User: The starting design is a 65-residue minibinder against a bacterial RidA family protein.

Target: MSDDIQRYPSSLPFPFSRAVRAGGFLFLSGQVPMSPSGEVVRGDIQTQTEAVMARIGETLESCGARFDQLVKVTVWLSDMAHFAGFNEVYQRHVQGALPVRSTVTAGLALGVDVEVEVQAWVGEG

Starting design: SPLPANAWLYLRWILYVLRRARSPEEARRVRRRFFGDPDYLRAFNITPEDARRIREILRRMRVFQ

This is the structural model for those sequences.
């Protein structure tokens, strides 16, 4: 029972899992703006956030989960000036069943302006 | 003569993206990005020597593209 850890490998050749399921929770790696081809998505914060939320949605779906199961979201922004533009896109993807959230500034890899990490409740099943 | 681990990951990322390129023009743009974008190079700690070695490996592989 305590040894039931399921790891969902990344399609990209990076040294971390896309998601890990343990203890009824699903933990996703932080997502940065990337296209389906694996390239960084440049653009305004709305464009970057759309790319991030699309990747999160794809990962949740591949793990049998949905956005309405998110319980915790962590957001890193390169500058808090992006807060409103980030929220504009974010709220369209996370509706009704709002998770807890922290939003802070940080220097981000690859010169991107946003990174989002999420956790979902997927049950004890 | 094997690449360091970080350079090997970078090469694998390049190959992943190149496999998805839809045209020779897109493939050239991808190569230009990976070797010209300082944020990419810095994130993987790619030295000029690593970059040269990766470029040579990619050149040899182009016979199959």
């Amino acid at each position: 029972m305590s040894d039931d850890i399921q790891r969902y490998p990344s399609s990209l050749p990076f040294p971390f899992s896309r998601a890990v399921r343990a203890g009824g929770f699903l933990f996703l790696s932080g997502q940065v703006p990337m296209s389906p081809s694996g390239e960084v998505v440049r653009g305004d914060i709305q464009t970057q956030t759309e790319a991030v939320m699309a990747r999160i949605g794809e990962t949740l779906e591949s793990c049998g989960a949905r956005f309405d199961q998110l319980v915790k979201v962590t957001v890193w922004l390169s500058d808090m000036a992006h807060f409103a533009g980030f929220n504009e896109v974010y709220q369209r993807h996370v509706q009704g069943a709002l998770p807890v959230r922290s939003t802070v500034t940080a220097g981000l890899a690859l010169g991107v302006d946003v990174e989002v990490e999420v956790q979902a409740w997927v049950g004890e099943g | 003569s094997p690449l360091p681990a970080n350079a090997w990951l970078y090469l694998r990322w390049i190959l992943y993206v190149l496999r998805r390129a839809r045209s020779p023009e897109e493939a050239r743009r991808v190569r230009r990005r990976f070797f010209g974008d300082p944020d990419y190079l810095r994130a993987f700690n790619i030295t000029p020597e690593d970059a040269r070695r990766i470029r040579e490996i990619l050149r040899r592989m182009r016979v199959f593209q």

How does it sit?

Reply: It rests against the target's loops. On binder helix 1, Leu9 and Arg12 meet target prolines, Trp13 lies against target Phe14, Met34 and Leu110, and Tyr16, Val17 and Arg20 line target Ser37 to Glu39. Binder Asp37 pairs with target Arg42, while helix 3 covers target Phe14, Val40, Leu110 and Gly111. All structures and binding effects here are computed, not measured.

User: Binder Tyr16 touches target Ser11, Leu12, Ser37 and Gly38, while Ala43 meets target Leu110 and Phe44 target Phe14. Judge the Tyr16Trp, Ala43Ser, Phe44Arg mutant: does binding drop?

Reply: Yes, predicted binding drops sharply, and no reliable placement emerges. Putting polar or charged groups against hydrophobic partners may be costly, but the bulkier tryptophan could also contribute.

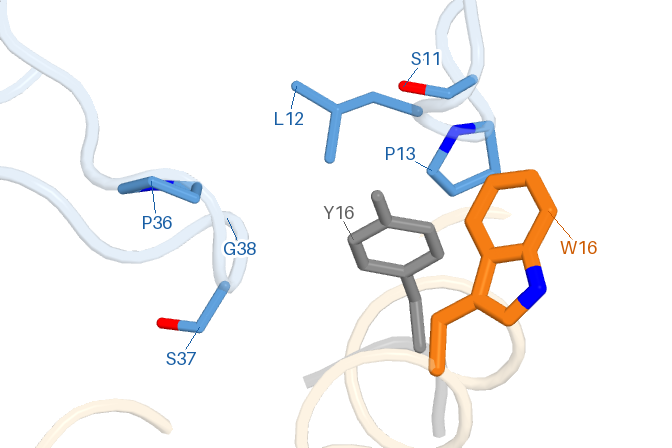
Tyr16Trp is overlaid on the earlier pose near target Ser11, Leu12, Ser37 and Gly38, with the old side chain gray, the new orange and the target blue. These views use one predicted model apiece and draw its polar contacts as dashes; the text follows the consensus of the predictions, so the two can differ.

User: Binder Leu9 touches target Pro15, and Arg19 has no steady partner. If we make Leu9Met and Arg19Glu, do we lose affinity?

Reply: No, we gain predicted affinity, making this the best design so far. Met9 reaches target Phe14 as well as Pro15. Its flexible chain may suit that hydrophobic patch, though the gain could instead come from Glu19, which makes no lasting contact.

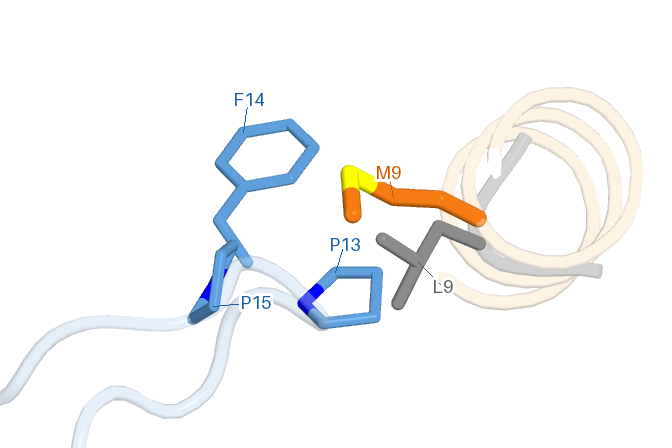
Leu9Met is shown beside target Pro13, Phe14 and Pro15.

User: Binder Tyr40 rests on target Val40 and hydrogen-bonds to its backbone, and Ala43 meets target Leu110. Up, down, or flat: binding after Tyr40His and Ala43Tyr?

Reply: Down, in the prediction. His40 keeps the packing but loses the hydrogen bond, perhaps because it is shorter. Tyr43 spreads over target Leu108, Ala109 and Leu110 and bonds to the Leu108 backbone, yet these added contacts bring no net benefit.

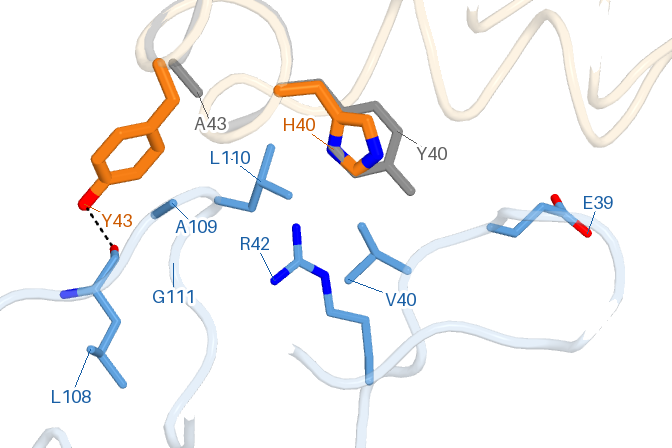
Tyr40His and Ala43Tyr appear with target Val40, Leu108, Ala109 and Leu110.

User: Binder Val30 grazes target Glu39, while Arg31 and Phe64 lack steady contacts. Does binding get worse or better with Val30Ile, Arg31Ile and Phe64Leu?

Reply: Better, most likely, by the prediction, and all three carry forward. Their own contacts are unchanged, but binder Arg29 gains a salt bridge to target Glu39. Binder Arg33 now bonds to the target Val40 backbone, despite nearing the target's positive Arg42. The changes may act indirectly by settling helix 2.

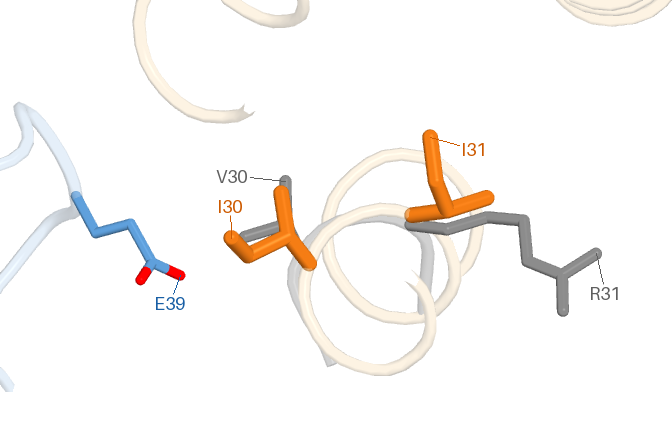
Val30Ile and Arg31Ile are shown with target Glu39.

User: Binder Arg12 lies on target Pro13, while Arg53 and Glu56 have no regular target partner. True or false: Arg12Ala, Arg53Glu and Glu56Ala would favor binding over the best design so far.

Reply: True, as modelled, and this mutant takes over as the best design so far. Ala12 still touches target Pro13, suggesting a long charged chain is unnecessary there. Binder Trp13 loses contact with target Phe14, and Tyr16 loses a hydrogen bond to target Ser11, so the contacts do not explain the gain.

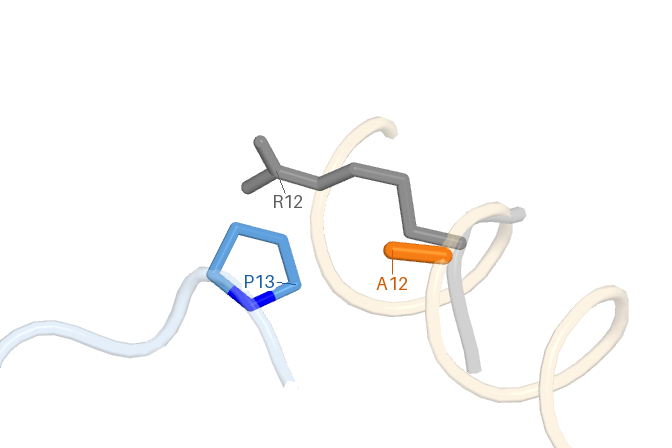
Arg12Ala is shown beside target Pro13.

User: Binder Trp13 now touches target Met34, Val40 and Leu110 and bonds to the target Gly38 backbone. Arg33 engages target Glu39 and Val40, while Asp39 pairs with target Arg42 and touches target Leu110 and Gly111. Judge Trp13Tyr, Arg33Asn and Asp39Trp: does binding drop?

Reply: Yes, computed binding drops steeply. Tyr13 keeps the backbone bond but shifts its packing to target Phe14 and Gly38. Asn33 only brushes target Glu39, and Trp39 lies against target Arg42 without a complementary charge. Lost salt bridges and a smaller ring at binder position 13 plausibly share the cost.

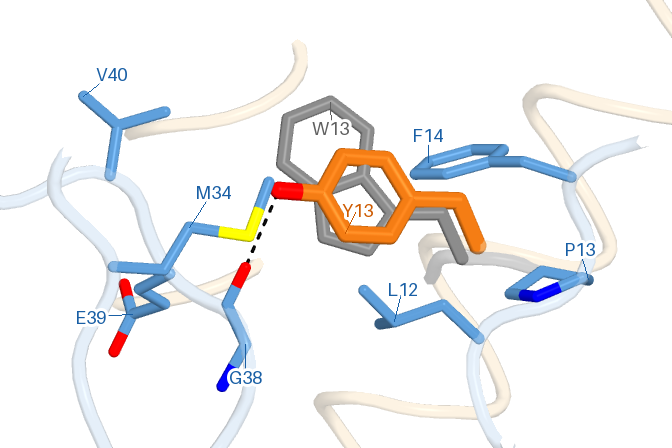
Trp13Tyr appears among target Phe14, Met34, Gly38 and Val40.

User: Binder Arg33 pairs with target Glu39, and Phe44 meets target Phe14. If we make Arg33Phe and Phe44Leu, do we lose affinity?

Reply: Yes, predicted affinity falls greatly, leaving no dependable pose. Phenylalanine cannot supply arginine's salt bridge or hydrogen bond, and leucine gives up a pairing of aromatic rings. Either could matter.

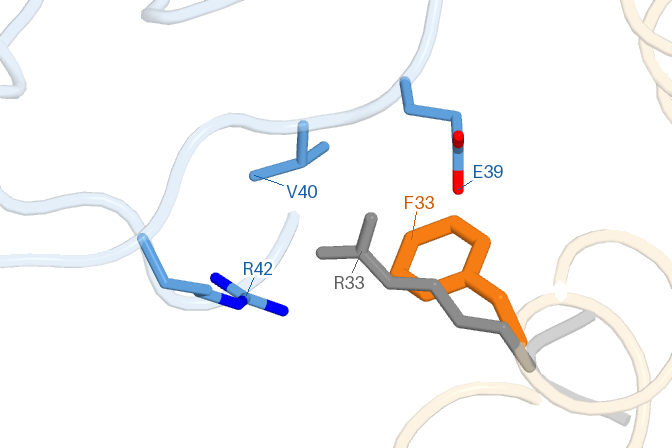
Arg33Phe is overlaid on the earlier pose near target Glu39, Val40 and Arg42.

User: Binder Trp13 and Tyr40 bond to the target backbone at Gly38 and Val40, and Asp39 pairs with target Arg42. Up, down, or flat after Trp13Leu, Asp39His and Tyr40Phe?

Reply: Far down in predicted binding, with the placement uncertain. The changes remove the indole NH, the negative charge and the phenolic hydroxyl, groups that probably help orient the binder.

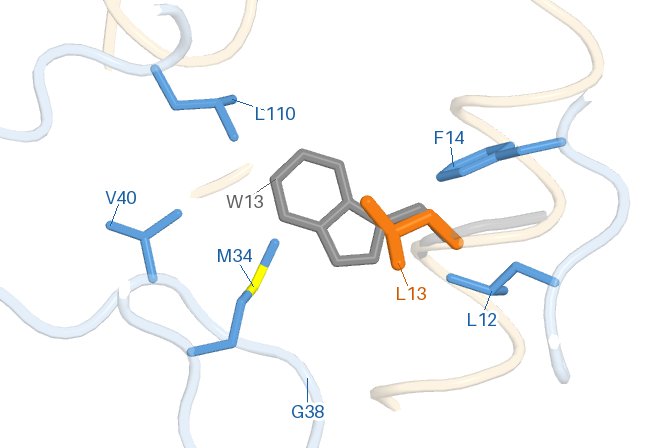
Trp13Leu is laid onto the earlier pose among target Met34, Gly38, Val40 and Leu110.

User: On binder helix 3, Asp39, Tyr40 and Ala43 meet target Arg42, Val40 and Leu110, respectively. Is binding worse or better with Asp39Asn, Tyr40Arg and Ala43Leu?

Reply: Much worse, the prediction says. Asn39 loses the salt bridge, and Arg40 gives up the backbone bond while bringing positive charge near target Arg42. Binder Arg29 also loses its salt bridge, and Arg33 its backbone bond. Leu43 adds contact with target Ala109, apparently too little to offset the poorer charge match.

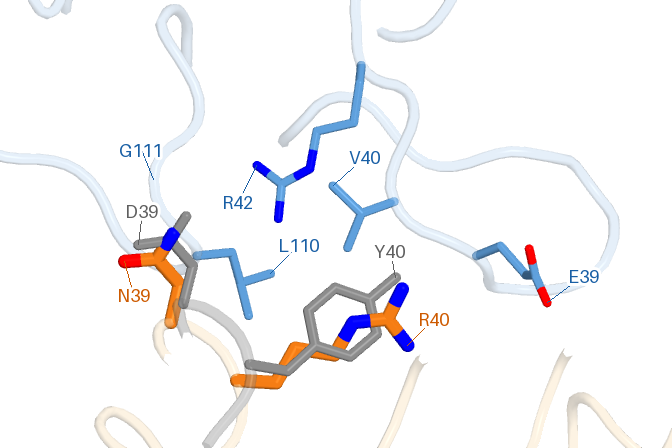
Asp39Asn and Tyr40Arg appear with target Val40, Arg42 and Leu110.

User: Binder Met9 touches target Phe14, Trp13 sits against target Met34, Val40 and Leu110, and Arg62 has no steady partner. True or false: Met9Leu, Trp13Tyr and Arg62Gly would favor binding.

Reply: False; they are expected to disfavor it. Leu9 moves to target Pro15, and Gly62 makes no stable contact. Tyr13 again keeps its bond to target Gly38 but trades tryptophan's packing partners for target Phe14. This suggests the larger ring matters, though the change is not isolated.

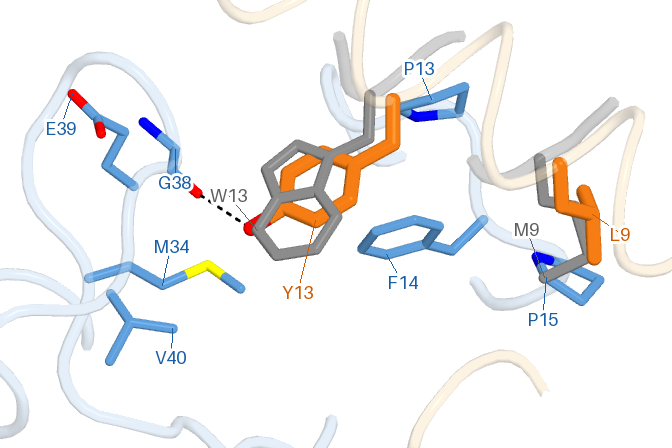
Trp13Tyr and Met9Leu appear with target Phe14, Pro15, Met34 and Gly38.

User: Binder Asp37 and Asp39 both form salt bridges with target Arg42. Judge Asp37Gly with Asp39Ala: does binding drop?

Reply: Yes, modelled binding drops heavily. Gly37 loses touch with the target, Ala39 only skims target Arg42 and Leu110, and binder Arg33 loses its backbone bond. Because only the two acids change, this points to the value of negative charge here, although glycine may also loosen the loop.

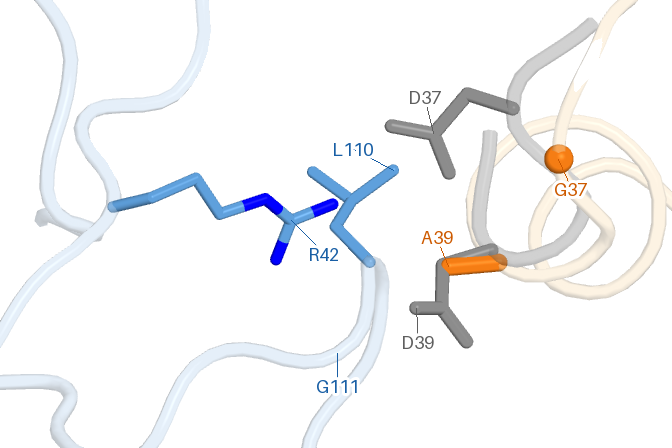
Asp39Ala and Asp37Gly appear with target Arg42, Leu110 and Gly111.

User: Binder Tyr16 covers target Leu12, Ser37 and Gly38, and Arg33 engages target Glu39 and Val40. If we make Tyr16Ser and Arg33Tyr, do we lose affinity?

Reply: Yes, computed affinity falls a long way, and no trustworthy arrangement appears. Serine is probably too small to span the two target loops, while Tyr33 cannot replace arginine's charge.

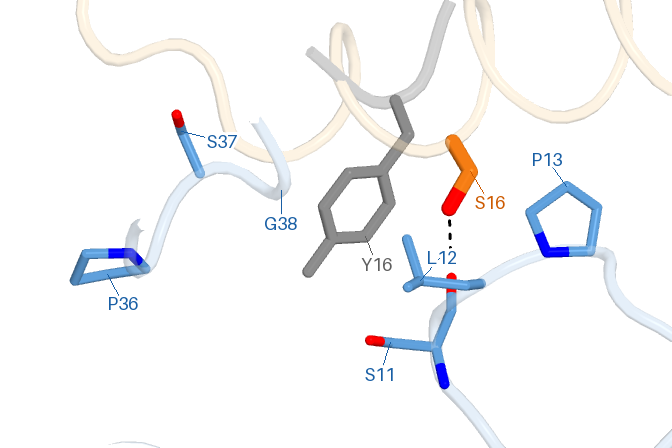
Tyr16Ser is shown with target Leu12, Ser37 and Gly38.

User: Binder Met9 touches target Phe14, and Glu26 sits near the like-charged target Glu39. Up, down, or flat after Met9Leu and Glu26Asp?

Reply: Flat, or nearly so, in predicted binding, and neither change is kept. Leu9 touches target Pro13 and Phe14, while the shorter Asp26 has no steady contact. Either hydrophobic residue may serve at binder position 9, unless reduced repulsion masks a loss.

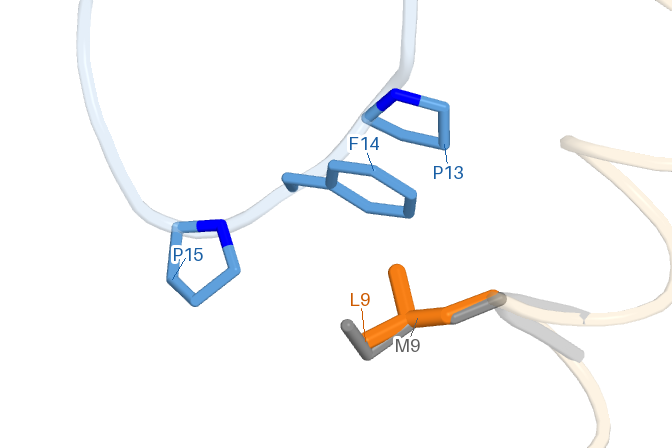
Met9Leu is shown beside target Pro13, Phe14 and Pro15.

User: Binder Trp13 and Tyr16 both contact target Gly38, and Arg20 rests on target Ser37. Is binding worse or better with Trp13Leu, Tyr16Leu and Arg20Tyr?

Reply: Far worse, as predicted, without a clear binding position. Leucines keep the hydrophobic character but lack the broad rings and tryptophan's hydrogen bond donor, so greasiness alone may be insufficient. The role of Tyr20 cannot be separated out.

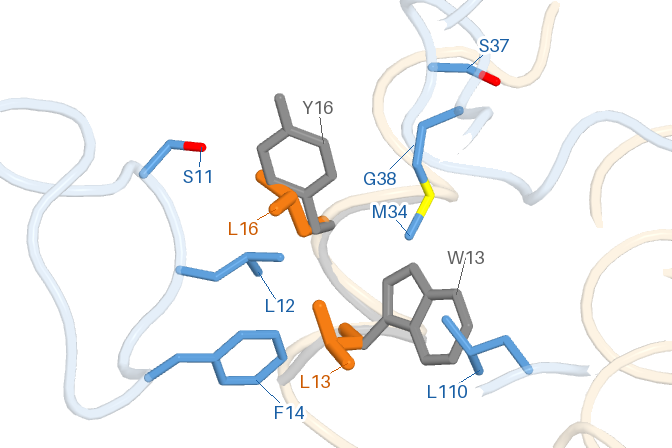
Trp13Leu and Tyr16Leu are overlaid on the earlier pose near target Leu12, Met34, Gly38 and Leu110.

User: Binder Met9 meets target Phe14, Val17 lies against target Gly38 and Glu39, and Ile30 grazes that glutamate. True or false: Met9Leu, Val17Gln and Ile30Val would favor binding.

Reply: False; they strongly disfavor predicted binding, and the pose is unresolved. Leu9 and Val30 both occur in the starting design, so suspicion falls on Gln17, whose longer polar chain may fit poorly against the loop.

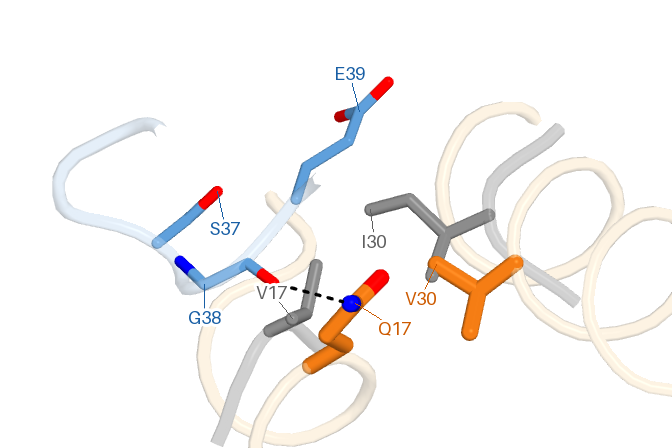
Val17Gln and Ile30Val appear with target Ser37, Gly38 and Glu39.

User: Binder Met9 and Ile30 have those same contacts, and Asp37 pairs with target Arg42. Judge Met9Arg, Ile30Val and Asp37His: does binding drop?

Reply: Yes, expected binding drops severely, with no convincing placement. A charge beside target Phe14 and the removal of an acid facing target Arg42 are both plausible causes.

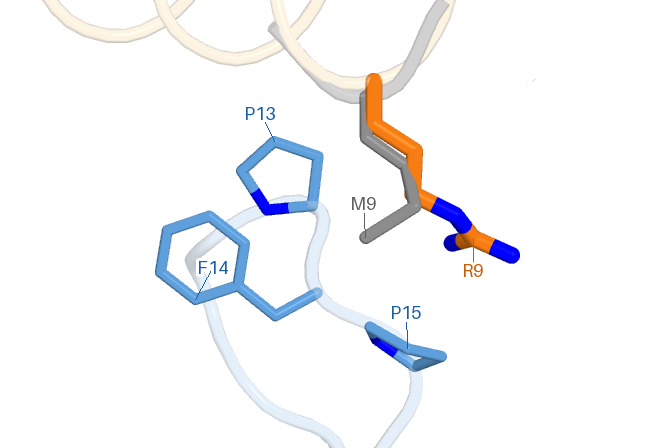
Met9Arg is shown with target Pro13, Phe14 and Pro15.

User: Binder Ile14, Ile31 and Arg55 make no sustained target contact. If we make Ile14Leu, Ile31Leu and Arg55Lys, do we lose affinity?

Reply: Yes, predicted affinity falls. The new residues also stay off the target. Binder Trp13 regains target Phe14, while Tyr16 bonds to target Ser11 and leaves target Gly38. Altered internal packing may shift helix 1, but the contacts give no clear explanation.

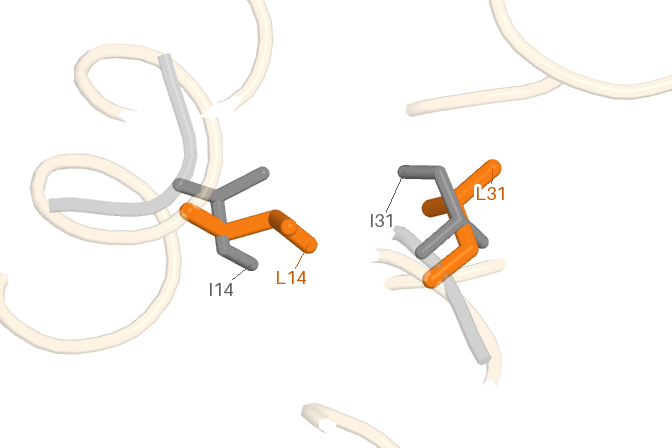
Ile14Leu and Ile31Leu are shown with no target residue near enough to draw.

User: Which design is best overall?

Reply: The one carrying Leu9Met, Arg12Ala, Arg19Glu, Val30Ile, Arg31Ile, Arg53Glu, Glu56Ala and Phe64Leu. It is predicted to bind far better than the start, with a confidently modelled interface.

Final design: SPLPANAWMYLAWILYVLERARSPEEARRIIRRFFGDPDYLRAFNITPEDAREIRAILRRMRVLQ

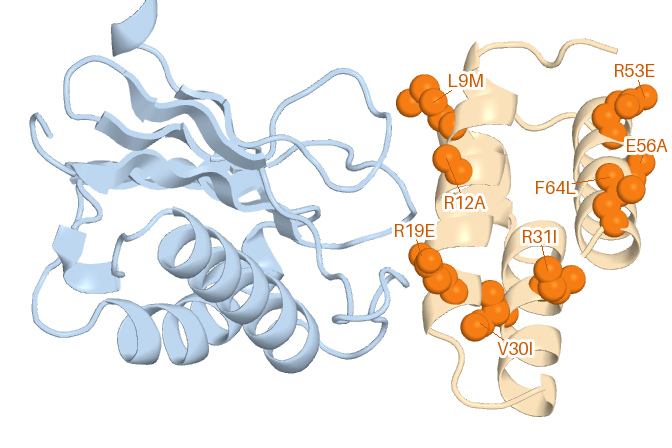
The final complex shows the target in pale blue and the binder in pale orange, with side chains that differ from the start as orange spheres.

User: What does this target want from a binder?

Reply: The predictions favor an aromatic core that also bonds to the target's backbone. Binder Trp13 bonds to target Gly38 and Tyr40 to target Val40, while Tyr16 spans two target loops and Phe44 meets target Phe14. Around them, the binder does well with methionine or leucine at 9, compact Val17, and alanine at 12 and 43.

They also favor matched charges, with binder Asp37 and Asp39 facing target Arg42, and binder Arg29 and Arg33 facing target Glu39. The gains come from changes at the rim or away from the interface, though even conservative changes there can hurt.

Since every mutant combines changes, individual preferences remain inferences. With that limit, the predictions argue against shrinking the aromatic residues, removing the paired charges, placing positive charge against target Phe14, or putting a long polar chain at binder position 17.